Substitutions in a minibinder against a PASTA domain-containing protein

The target is a PASTA domain-containing protein from an Acidobacteriota bacterium.

Target sequence, possibly a single domain: MRARVPVPDQQASIPTPSQTVSTSPSAVTSGTVVLDVEQGGIVVPSFSGKSVRSSIELAQSSGLDLEVVGSGVAQDQSPPAGARVVNGTRIKVRFGR

Starting binder sequence: SDIEELARELFEQMKRRMREEFDEEFREKISEQILDFYEDMREDIRQEPGEITEEEVREEFEGYWEYLSYQYRRWKEEKREEEEEEEEEES

Predicted starting complex, target first:
Amino acid sequence: MRARVPVPDQQASIPTPSQTVSTSPSAVTSGTVVLDVEQGGIVVPSFSGKSVRSSIELAQSSGLDLEVVGSGVAQDQSPPAGARVVNGTRIKVRFGR
Amino acid sequence: SDIEELARELFEQMKRRMREEFDEEFREKISEQILDFYEDMREDIRQEPGEITEEEVREEFEGYWEYLSYQYRRWKEEKREEEEEEEEEES
Repeated sequence: MRARVPVPDQQASIPTPSQTVSTSPSAVTSGTVVLDVEQGGIVVPSFSGKSVRSSIELAQSSGLDLEVVGSGVAQDQSPPAGARVVNGTRIKVRFGR
Repeated sequence: SDIEELARELFEQMKRRMREEFDEEFREKISEQILDFYEDMREDIRQEPGEITEEEVREEFEGYWEYLSYQYRRWKEEKREEEEEEEEEES
């Protein structure tokens, strides 16, 4: 039964990186993933369970603005993970225990 | 308790560092925010006596300081843009 946990790895990580290669400029030709042309935004990552420090790093690497409420570990966020937002969007993350 | 006293000392230390590193205007902007942070921590300490360690308190203050520094950098960039706009109008 425990060998049945392949789901976590494959659902989350793999293809997204290759699609996000799209941060390349529009110089690419085929209108591939390279631009924000497809979606015009940043996909909000999940902050749930992360410390304030980790959340800051994640927000910075994602081009988002973090607003911290409370202390502890992330419990909720708005916009939710998976939402599409513009660069610099403020993500409110509620921390708690 | 000793942990609650530690939290108070760290909070005072944080406020002193803010006076050294942050502009007064920014400090006033976030004053309510830092009080909320401190009150939440005190509440946690009171409700979980013996479960929250000195190390955990220090780590939370360090993380929060990184957050304040991040906010300050963003706020300072905003203020710099305003000053540049004003200088252009004077020119």

Every structure and binding effect described here is a computational prediction, not a measurement.

In round 1, the predicted effect of the binder substitutions p.Ile52Val, p.Glu60Leu and p.Glu62Ser on binding is neutral. Binder position 60 loses its salt bridge to target Arg97, and position 62 trades a salt bridge to target Arg53 for a hydrogen bond. Binder Glu48 now pairs with target Arg97, which may compensate. The starting design remains the reference, the best design so far and the basis of the next variant.

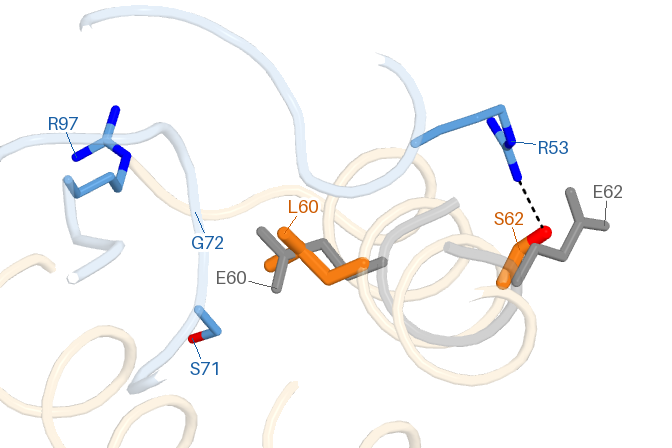
Close-up of p.Glu60Leu and p.Glu62Ser, with old side chains gray, new ones orange, and target Arg53, Ser71, Gly72 and Arg97 blue. Here and below, any dashes link polar atoms that lie close in one sampled model; a bond that most other predictions lack is treated as absent in the text.

In round 2, the p.Glu48Tyr, p.Gly63Asp and p.Glu66Tyr variant seems, as modelled, to bind more strongly than the reference. In binder helix 3, Asp63 rests against target Val52, which glycine only grazed. Binder Tyr66 gives up a salt bridge to target Arg53 but lies across Arg53, Ile56 and Glu57 of the target helix. Binder Tyr48, in a loop, has no stable contact. Fuller coverage of the target helix plausibly explains the gain, and all three substitutions are carried forward.

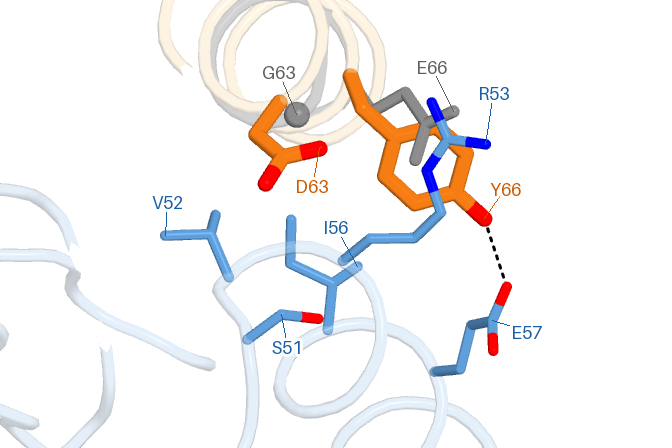
Substitutions p.Glu66Tyr and p.Gly63Asp with target Val52, Arg53, Ile56 and Glu57.

In round 3, p.Phe37Gly and p.Tyr66His make the binder inferior to the reference in predicted binding. The variant cannot be placed reliably on the target, so its contacts are unknown. Histidine may cover the target helix less well than tyrosine, and glycine may destabilize binder helix 2 while removing a light contact with target Ser71.

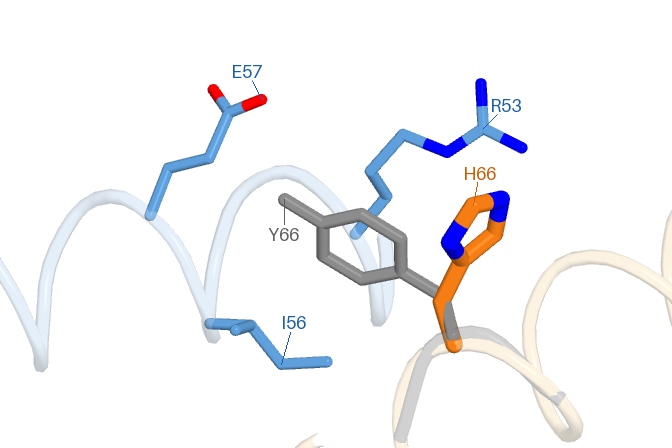
Substitution p.Tyr66His with target Arg53, Ile56 and Glu57.

If p.Ile52Val, p.Glu60Asn and p.Gln71Glu of round 4 are tested, the variant is expected to come out ahead of the reference. Binder Val52 keeps the loop against target Arg97, and binder Glu71 brushes target Leu66. Binder Asn60 sits against target Ser71, without the glutamate's hydrogen bond to that residue or its salt bridge to target Arg97. These contacts do not readily explain the gain. The variant becomes the reference.

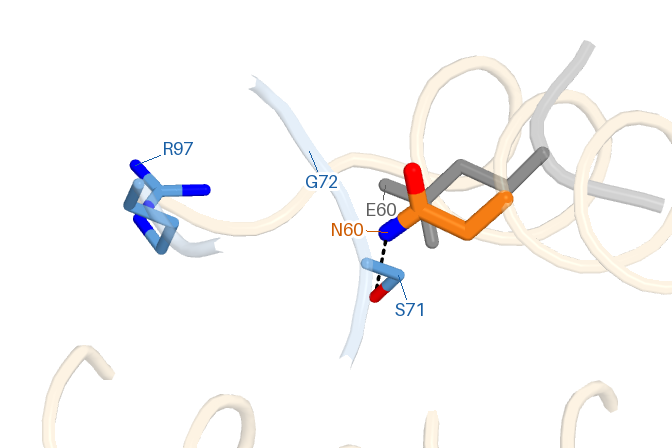
Substitution p.Glu60Asn with target Ser71, Gly72 and Arg97.

Following p.Asp44Ile, p.Tyr48Arg and p.Glu51Leu in round 5, the complex shows severely impaired predicted binding. All three replaced residues lie against or near target Arg97, and the variant has no dependable modelled arrangement. Removing two acidic groups and adding a positive charge probably makes this part of the binder inhospitable to an arginine.

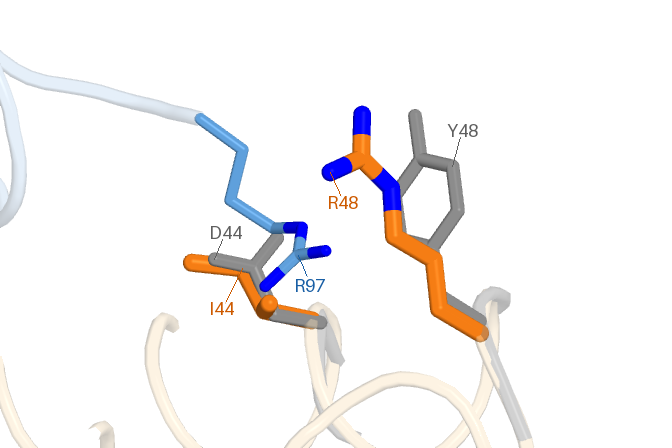
Substitutions p.Asp44Ile and p.Tyr48Arg, superimposed on the reference pose, with target Arg97.

In round 6, the computed effect of p.Met41Leu, p.Asp44Asn and p.Lys79Val on binding is detrimental. Binder position 41 loses a marginal contact with target Ser71, binder Asn44 still rests on target Arg97, and binder position 79 has no stable contact before or after. Such small changes leave the cause unclear.

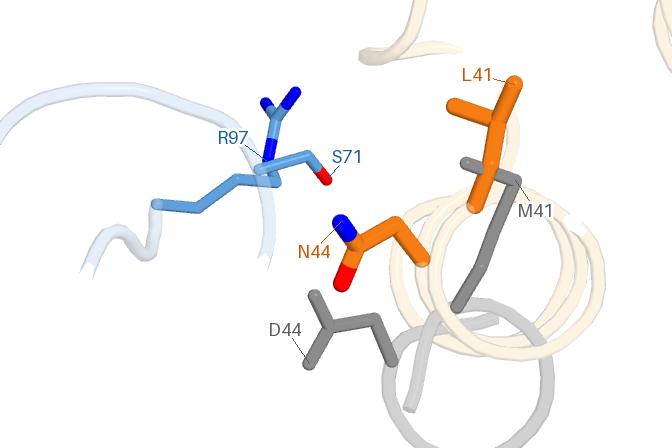
Substitutions p.Asp44Asn and p.Met41Leu with target Ser71 and Arg97.

In round 7, the p.Glu32Arg, p.Met41Leu and p.Glu81Arg variant appears in the prediction to bind less strongly than the reference. Neither new arginine engages the target, and binder Leu41 grazes target Ser71 as methionine does. Binder Asp40 even gains contact with target Gly70, so the interface offers no evident reason for the decline.

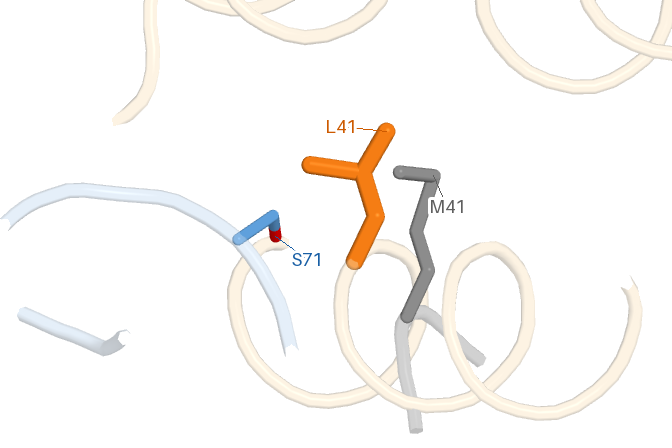
Substitution p.Met41Leu with target Ser71.

In round 8, p.Met41Leu and p.Glu62Ser leave the binder inferior to the reference in terms of modelled binding. Binder Ser62 gains a hydrogen bond to target Arg53, while binder Leu41 again only skims target Ser71. Because p.Met41Leu is common to three unfavorable variants, it is the likeliest cause, although it is not isolated. Branched leucine may fit binder helix 2 and its surroundings less well than flexible methionine.

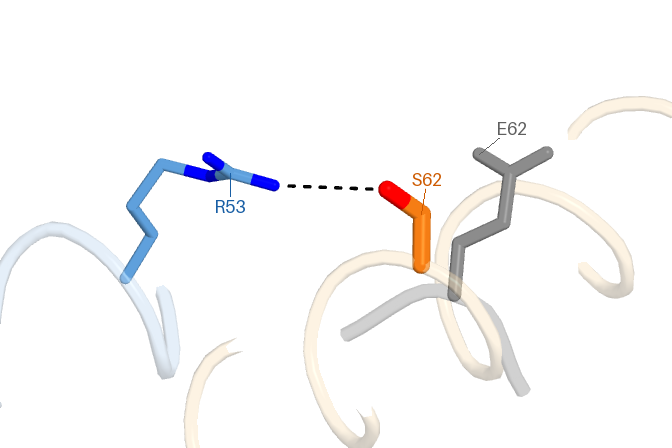
Substitution p.Glu62Ser with target Arg53.

If tested, the round 9 combination of p.Asn60Phe, p.Tyr64Glu and p.Arg74Tyr is predicted to fall far behind the reference. Binder Phe60 lies on target Ser71 and Gly72, and binder Glu64 lightly meets target Val68. Binder Tyr74 loses the arginine's packing and salt bridge with target Asp65. Loss of that charge pair is a plausible cause, as is placing a carboxylate beside a nonpolar valine.

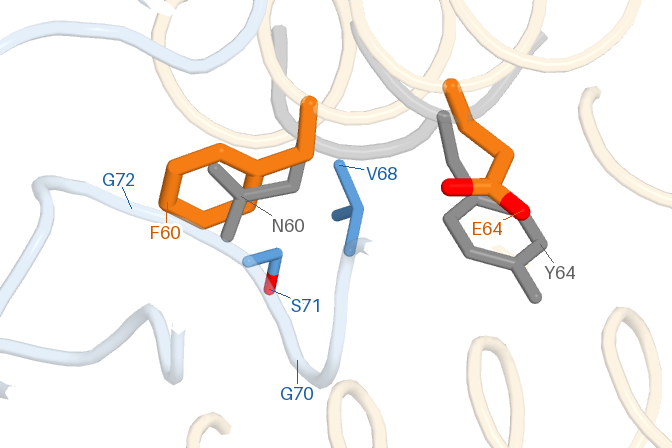
Substitutions p.Asn60Phe and p.Tyr64Glu with target Val68, Gly70, Ser71 and Gly72.

Following p.Tyr48Gln, p.Tyr66Arg and p.Glu71Gln in round 10, the modelled complex shows greatly impaired binding. Binder Arg66 lacks the tyrosine's contact with target Ile56 and puts a positive charge beside target Arg53, where repulsion is likely. The binder loop also loosens around target Arg97, as Gln48 hardly reaches it and Val52 no longer rests on it. Binder position 71 loses its faint contact with target Leu66.

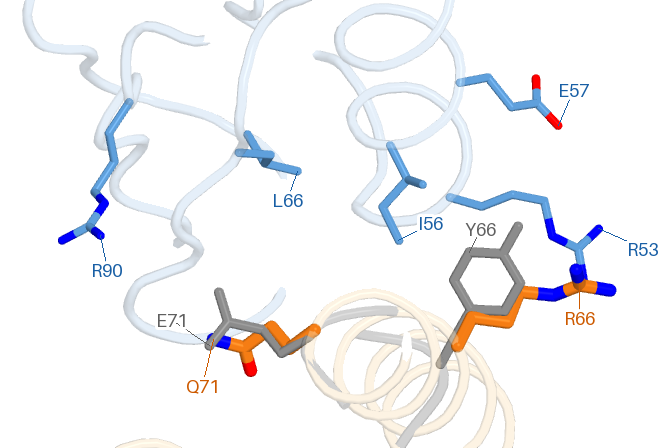
Substitutions p.Tyr66Arg and p.Glu71Gln with target Arg53, Ile56, Glu57, Leu66 and Arg90.

In round 11, the predicted effect of p.Tyr48Phe, p.Asp63Ala and p.Tyr70Met on binding is unfavorable. Binder Phe48 stays against target Arg97. Binder Ala63 still meets target Val52 but cannot form the salt bridge to target Arg53 that aspartate makes in the reference. Binder Met70 retains target Ile56 but loses contact with target Gln60 and the hydrogen bonds to target Asp65 and the Leu66 backbone. Nonpolar contact alone thus seems a poor replacement for these polar interactions.

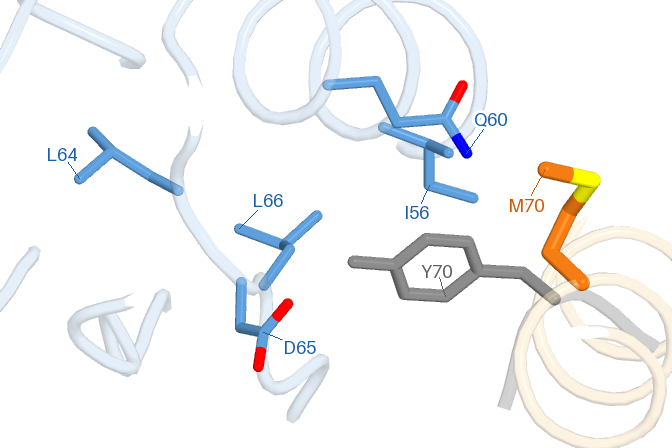
Substitution p.Tyr70Met with target Ile56, Gln60, Leu64, Asp65 and Leu66.

In round 12, the p.Glu51Arg, p.Val52Gln and p.Glu62Tyr variant seems, by computation, to bind much less strongly than the reference. Binder Arg51 comes against target Arg97, but binder positions 48 and 52 release that residue and binder Glu56 loses its salt bridge to it. Binder Tyr62 finds no stable partner. The added positive charge and the loss of valine may together disrupt the site that holds the target arginine.

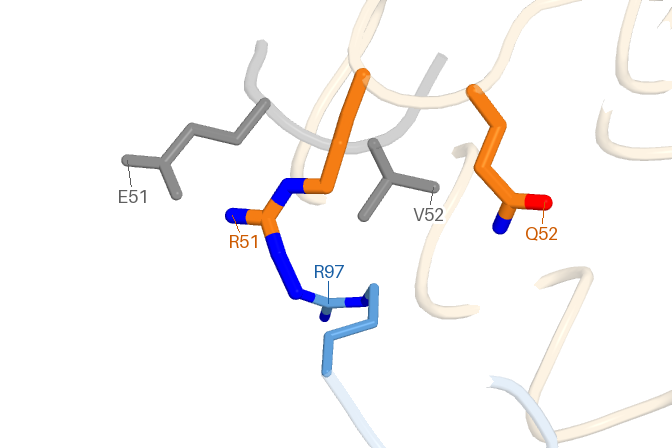
Substitutions p.Glu51Arg and p.Val52Gln with target Arg97.

In round 13, p.Glu56Thr, p.Tyr66Trp and p.Tyr70Phe make the binder far inferior to the reference in expected binding. No trustworthy complex emerges, so any explanation rests on the old contacts. Threonine lacks the charge that pairs with target Arg97, phenylalanine lacks the hydroxyl for hydrogen bonding to target Asp65 and Leu66, and tryptophan may be too bulky beside target Arg53 and Ile56.

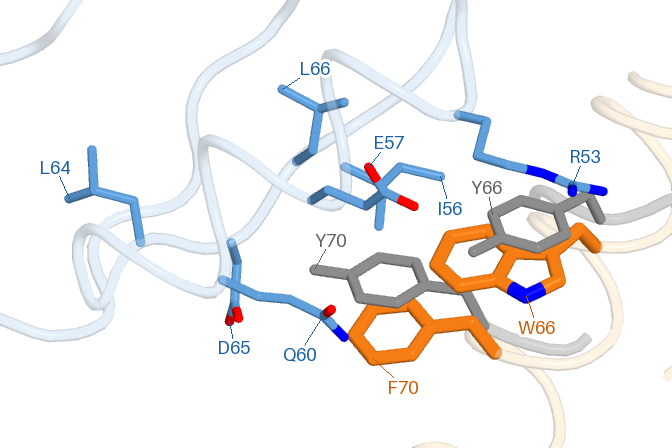
Substitutions p.Tyr70Phe and p.Tyr66Trp with target Arg53, Ile56, Gln60, Asp65 and Leu66.

If p.Asp44Glu, p.Val52Ile and p.Asp63Gly of round 14 are tested, the variant is expected to trail the reference. Binder Glu44 and Ile52 both preserve contact with target Arg97. Binder Gly63, having no side chain, loses the salt bridge to target Arg53 and most of the contact with target Val52. Together with round 11, this suggests that binder Asp63 is useful, although neither round changes it alone.

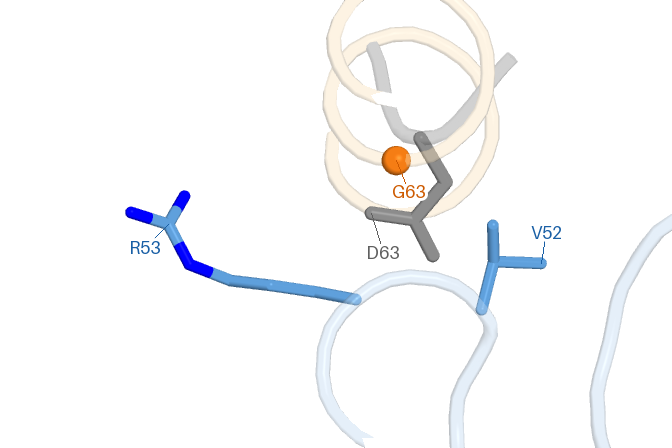
Substitution p.Asp63Gly with target Val52 and Arg53.

Following p.Phe37Trp, p.Glu56Leu and p.Tyr67Trp in round 15, predicted binding is sharply impaired, and the binder's position on the target is uncertain. In the reference, binder Tyr67 fits against target Ile56, Glu67 and Val68 and hydrogen bonds to the Val68 backbone. A larger ring may fit poorly there, or where binder Phe37 meets target Ser71. As in round 13, the acid at binder position 56 that pairs with target Arg97 is also removed.

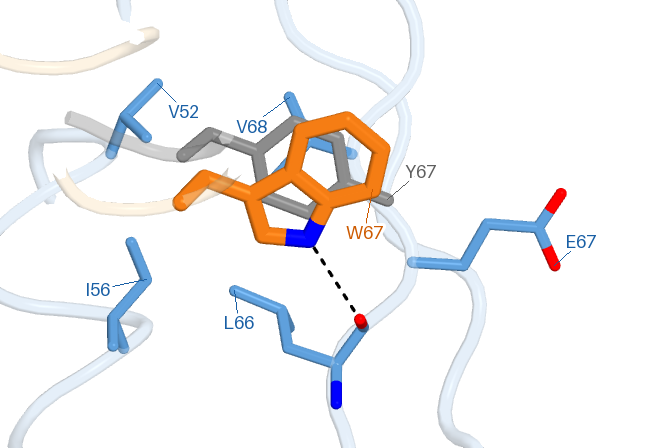
Substitution p.Tyr67Trp with target Val52, Ile56, Leu66, Glu67 and Val68.

In round 16, the computed effect of p.Asp44Asn and p.Glu83Arg on binding is favorable. Binder Asn44 rests on target Arg97 as aspartate does, and binder position 83 has no stable target contact in either form, so the contacts do not account for the gain. The result does suggest that p.Asp44Asn is not the main liability in round 6. Both substitutions enter the reference.

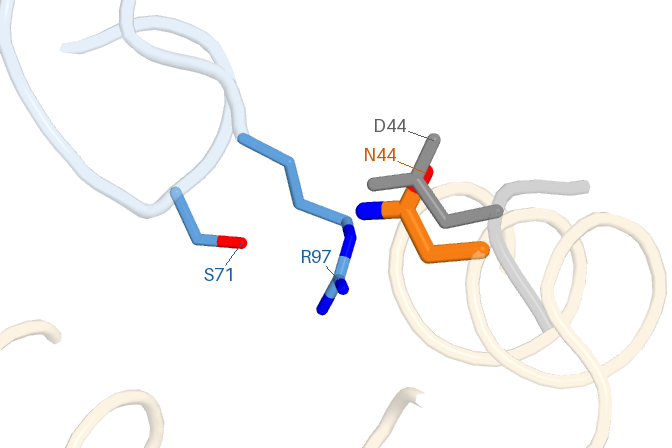
Substitution p.Asp44Asn with target Ser71 and Arg97.

In round 17, the p.Ile3Leu and p.Asp40Ser variant appears, as modelled, to bind about as strongly as the reference. Binder Leu3 does not engage the target. Binder Ser40 settles against target Gly70 and hydrogen bonds to target Ser71, both of which aspartate only brushes. Binder Asn44 and the Met41 backbone also gain hydrogen bonds to that serine. Losses may offset this, since binder Asn60 leaves target Ser71 and binder Tyr70 loses its bond to the target Leu66 backbone. The reference is unchanged.

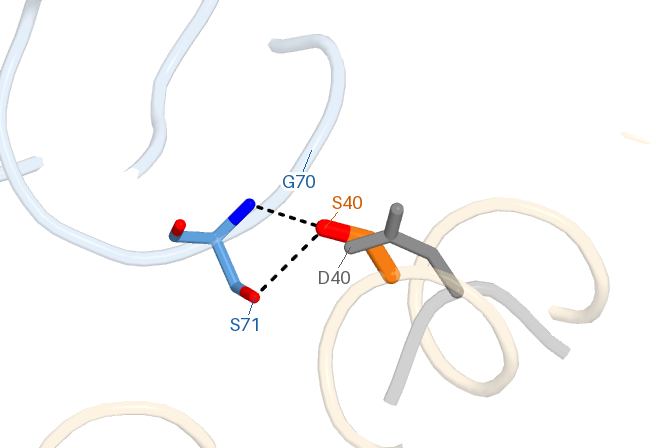
Substitution p.Asp40Ser with target Gly70 and Ser71.

In round 18, p.Asp40Ser, p.Glu62Ser and p.Ser69Asn make the binder superior to the reference in predicted binding. The hydrogen bond network around target Ser71 forms again, and binder Asn60 again loses contact there, but this time binder Tyr70 keeps its backbone bond. Binder Ser62 adds a hydrogen bond to target Arg53, while binder Asn69 has no stable target contact. Each serine appears in earlier variants that bring no gain, so the benefit may depend on the combination. This variant becomes the reference.

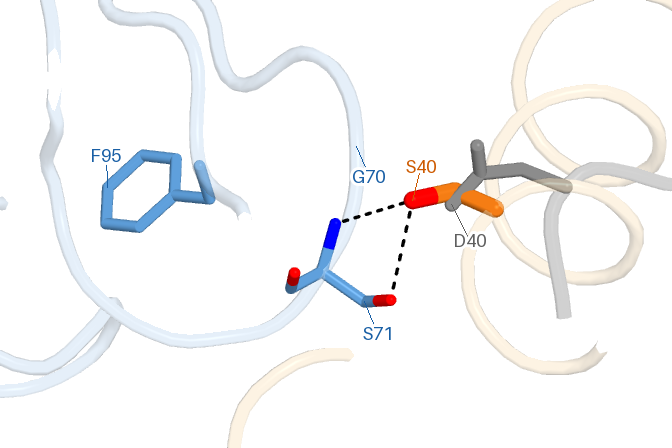
Substitution p.Asp40Ser with target Gly70, Ser71 and Phe95.

If tested, the round 19 pairing of p.Ser40Asp and p.Tyr67Phe is predicted to come out far behind the reference. With binder Asp40 restored, the network around target Ser71 disappears, although binder Asn60 regains contact there. Binder Phe67 still lies against target Ile56 and Val68 but loses target Glu67 and the hydrogen bond to the target Val68 backbone. Earlier references tolerate Asp40, so the missing tyrosine hydroxyl probably contributes, but the two effects are not separated.

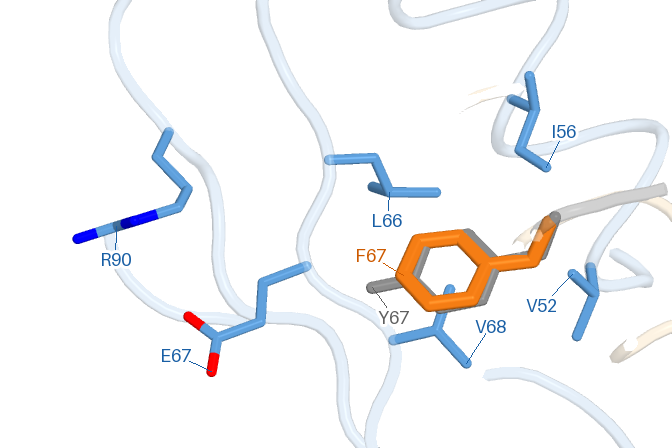
Substitution p.Tyr67Phe with target Val52, Ile56, Leu66, Glu67, Val68 and Arg90.

The best design overall is that of round 18, which is predicted to bind far better than the start. It carries the substitutions of rounds 2, 4, 16 and 18.

Final binder sequence: SDIEELARELFEQMKRRMREEFDEEFREKISEQILDFYESMRENIRQYPGEVTEEEVRENFSDYWYYLNYEYRRWKEEKREEREEEEEEES

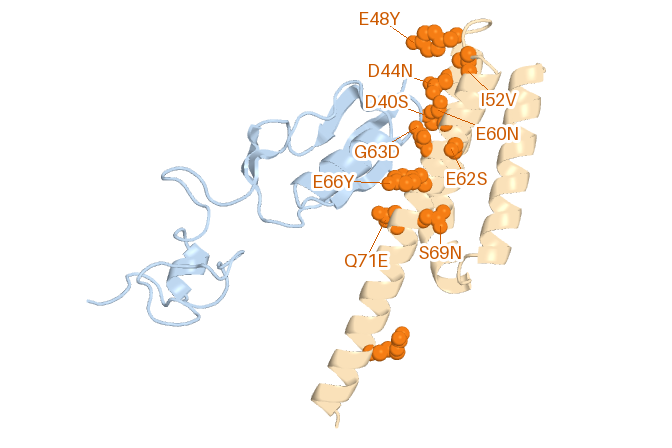
The whole final complex, with the target pale blue, the binder pale orange, and side chains that differ from the start as orange spheres.

The predictions favor a binder whose helix 3 presents tyrosines flanked by complementary charges. Binder Tyr66, Tyr67 and Tyr70 gather around target Ile56, and the latter two also hydrogen bond to the backbone of a target strand. At one end, binder Asp63 pairs with target Arg53 and covers target Val52, with binder Ser62 adding a hydrogen bond. At the other, binder Arg74 and Glu71 pair with target Asp65 and Arg90, respectively, although each also lies near a like charge.

For target Arg97, the predictions favor an aromatic ring at binder position 48, a branched nonpolar side chain at 52, and acids at 51 and 56. Target Ser71 is served by small polar side chains at binder positions 40 and 44, with Phe37 and Met41 retained. The predictions disfavor variants that add positive charge near target Arg53 or Arg97, replace the three helix 3 tyrosines above even with other aromatics, remove the charge of binder Glu56, Asp63 or Arg74, or place leucine at binder position 41. Because every round combines substitutions, each preference for a single position remains an inference.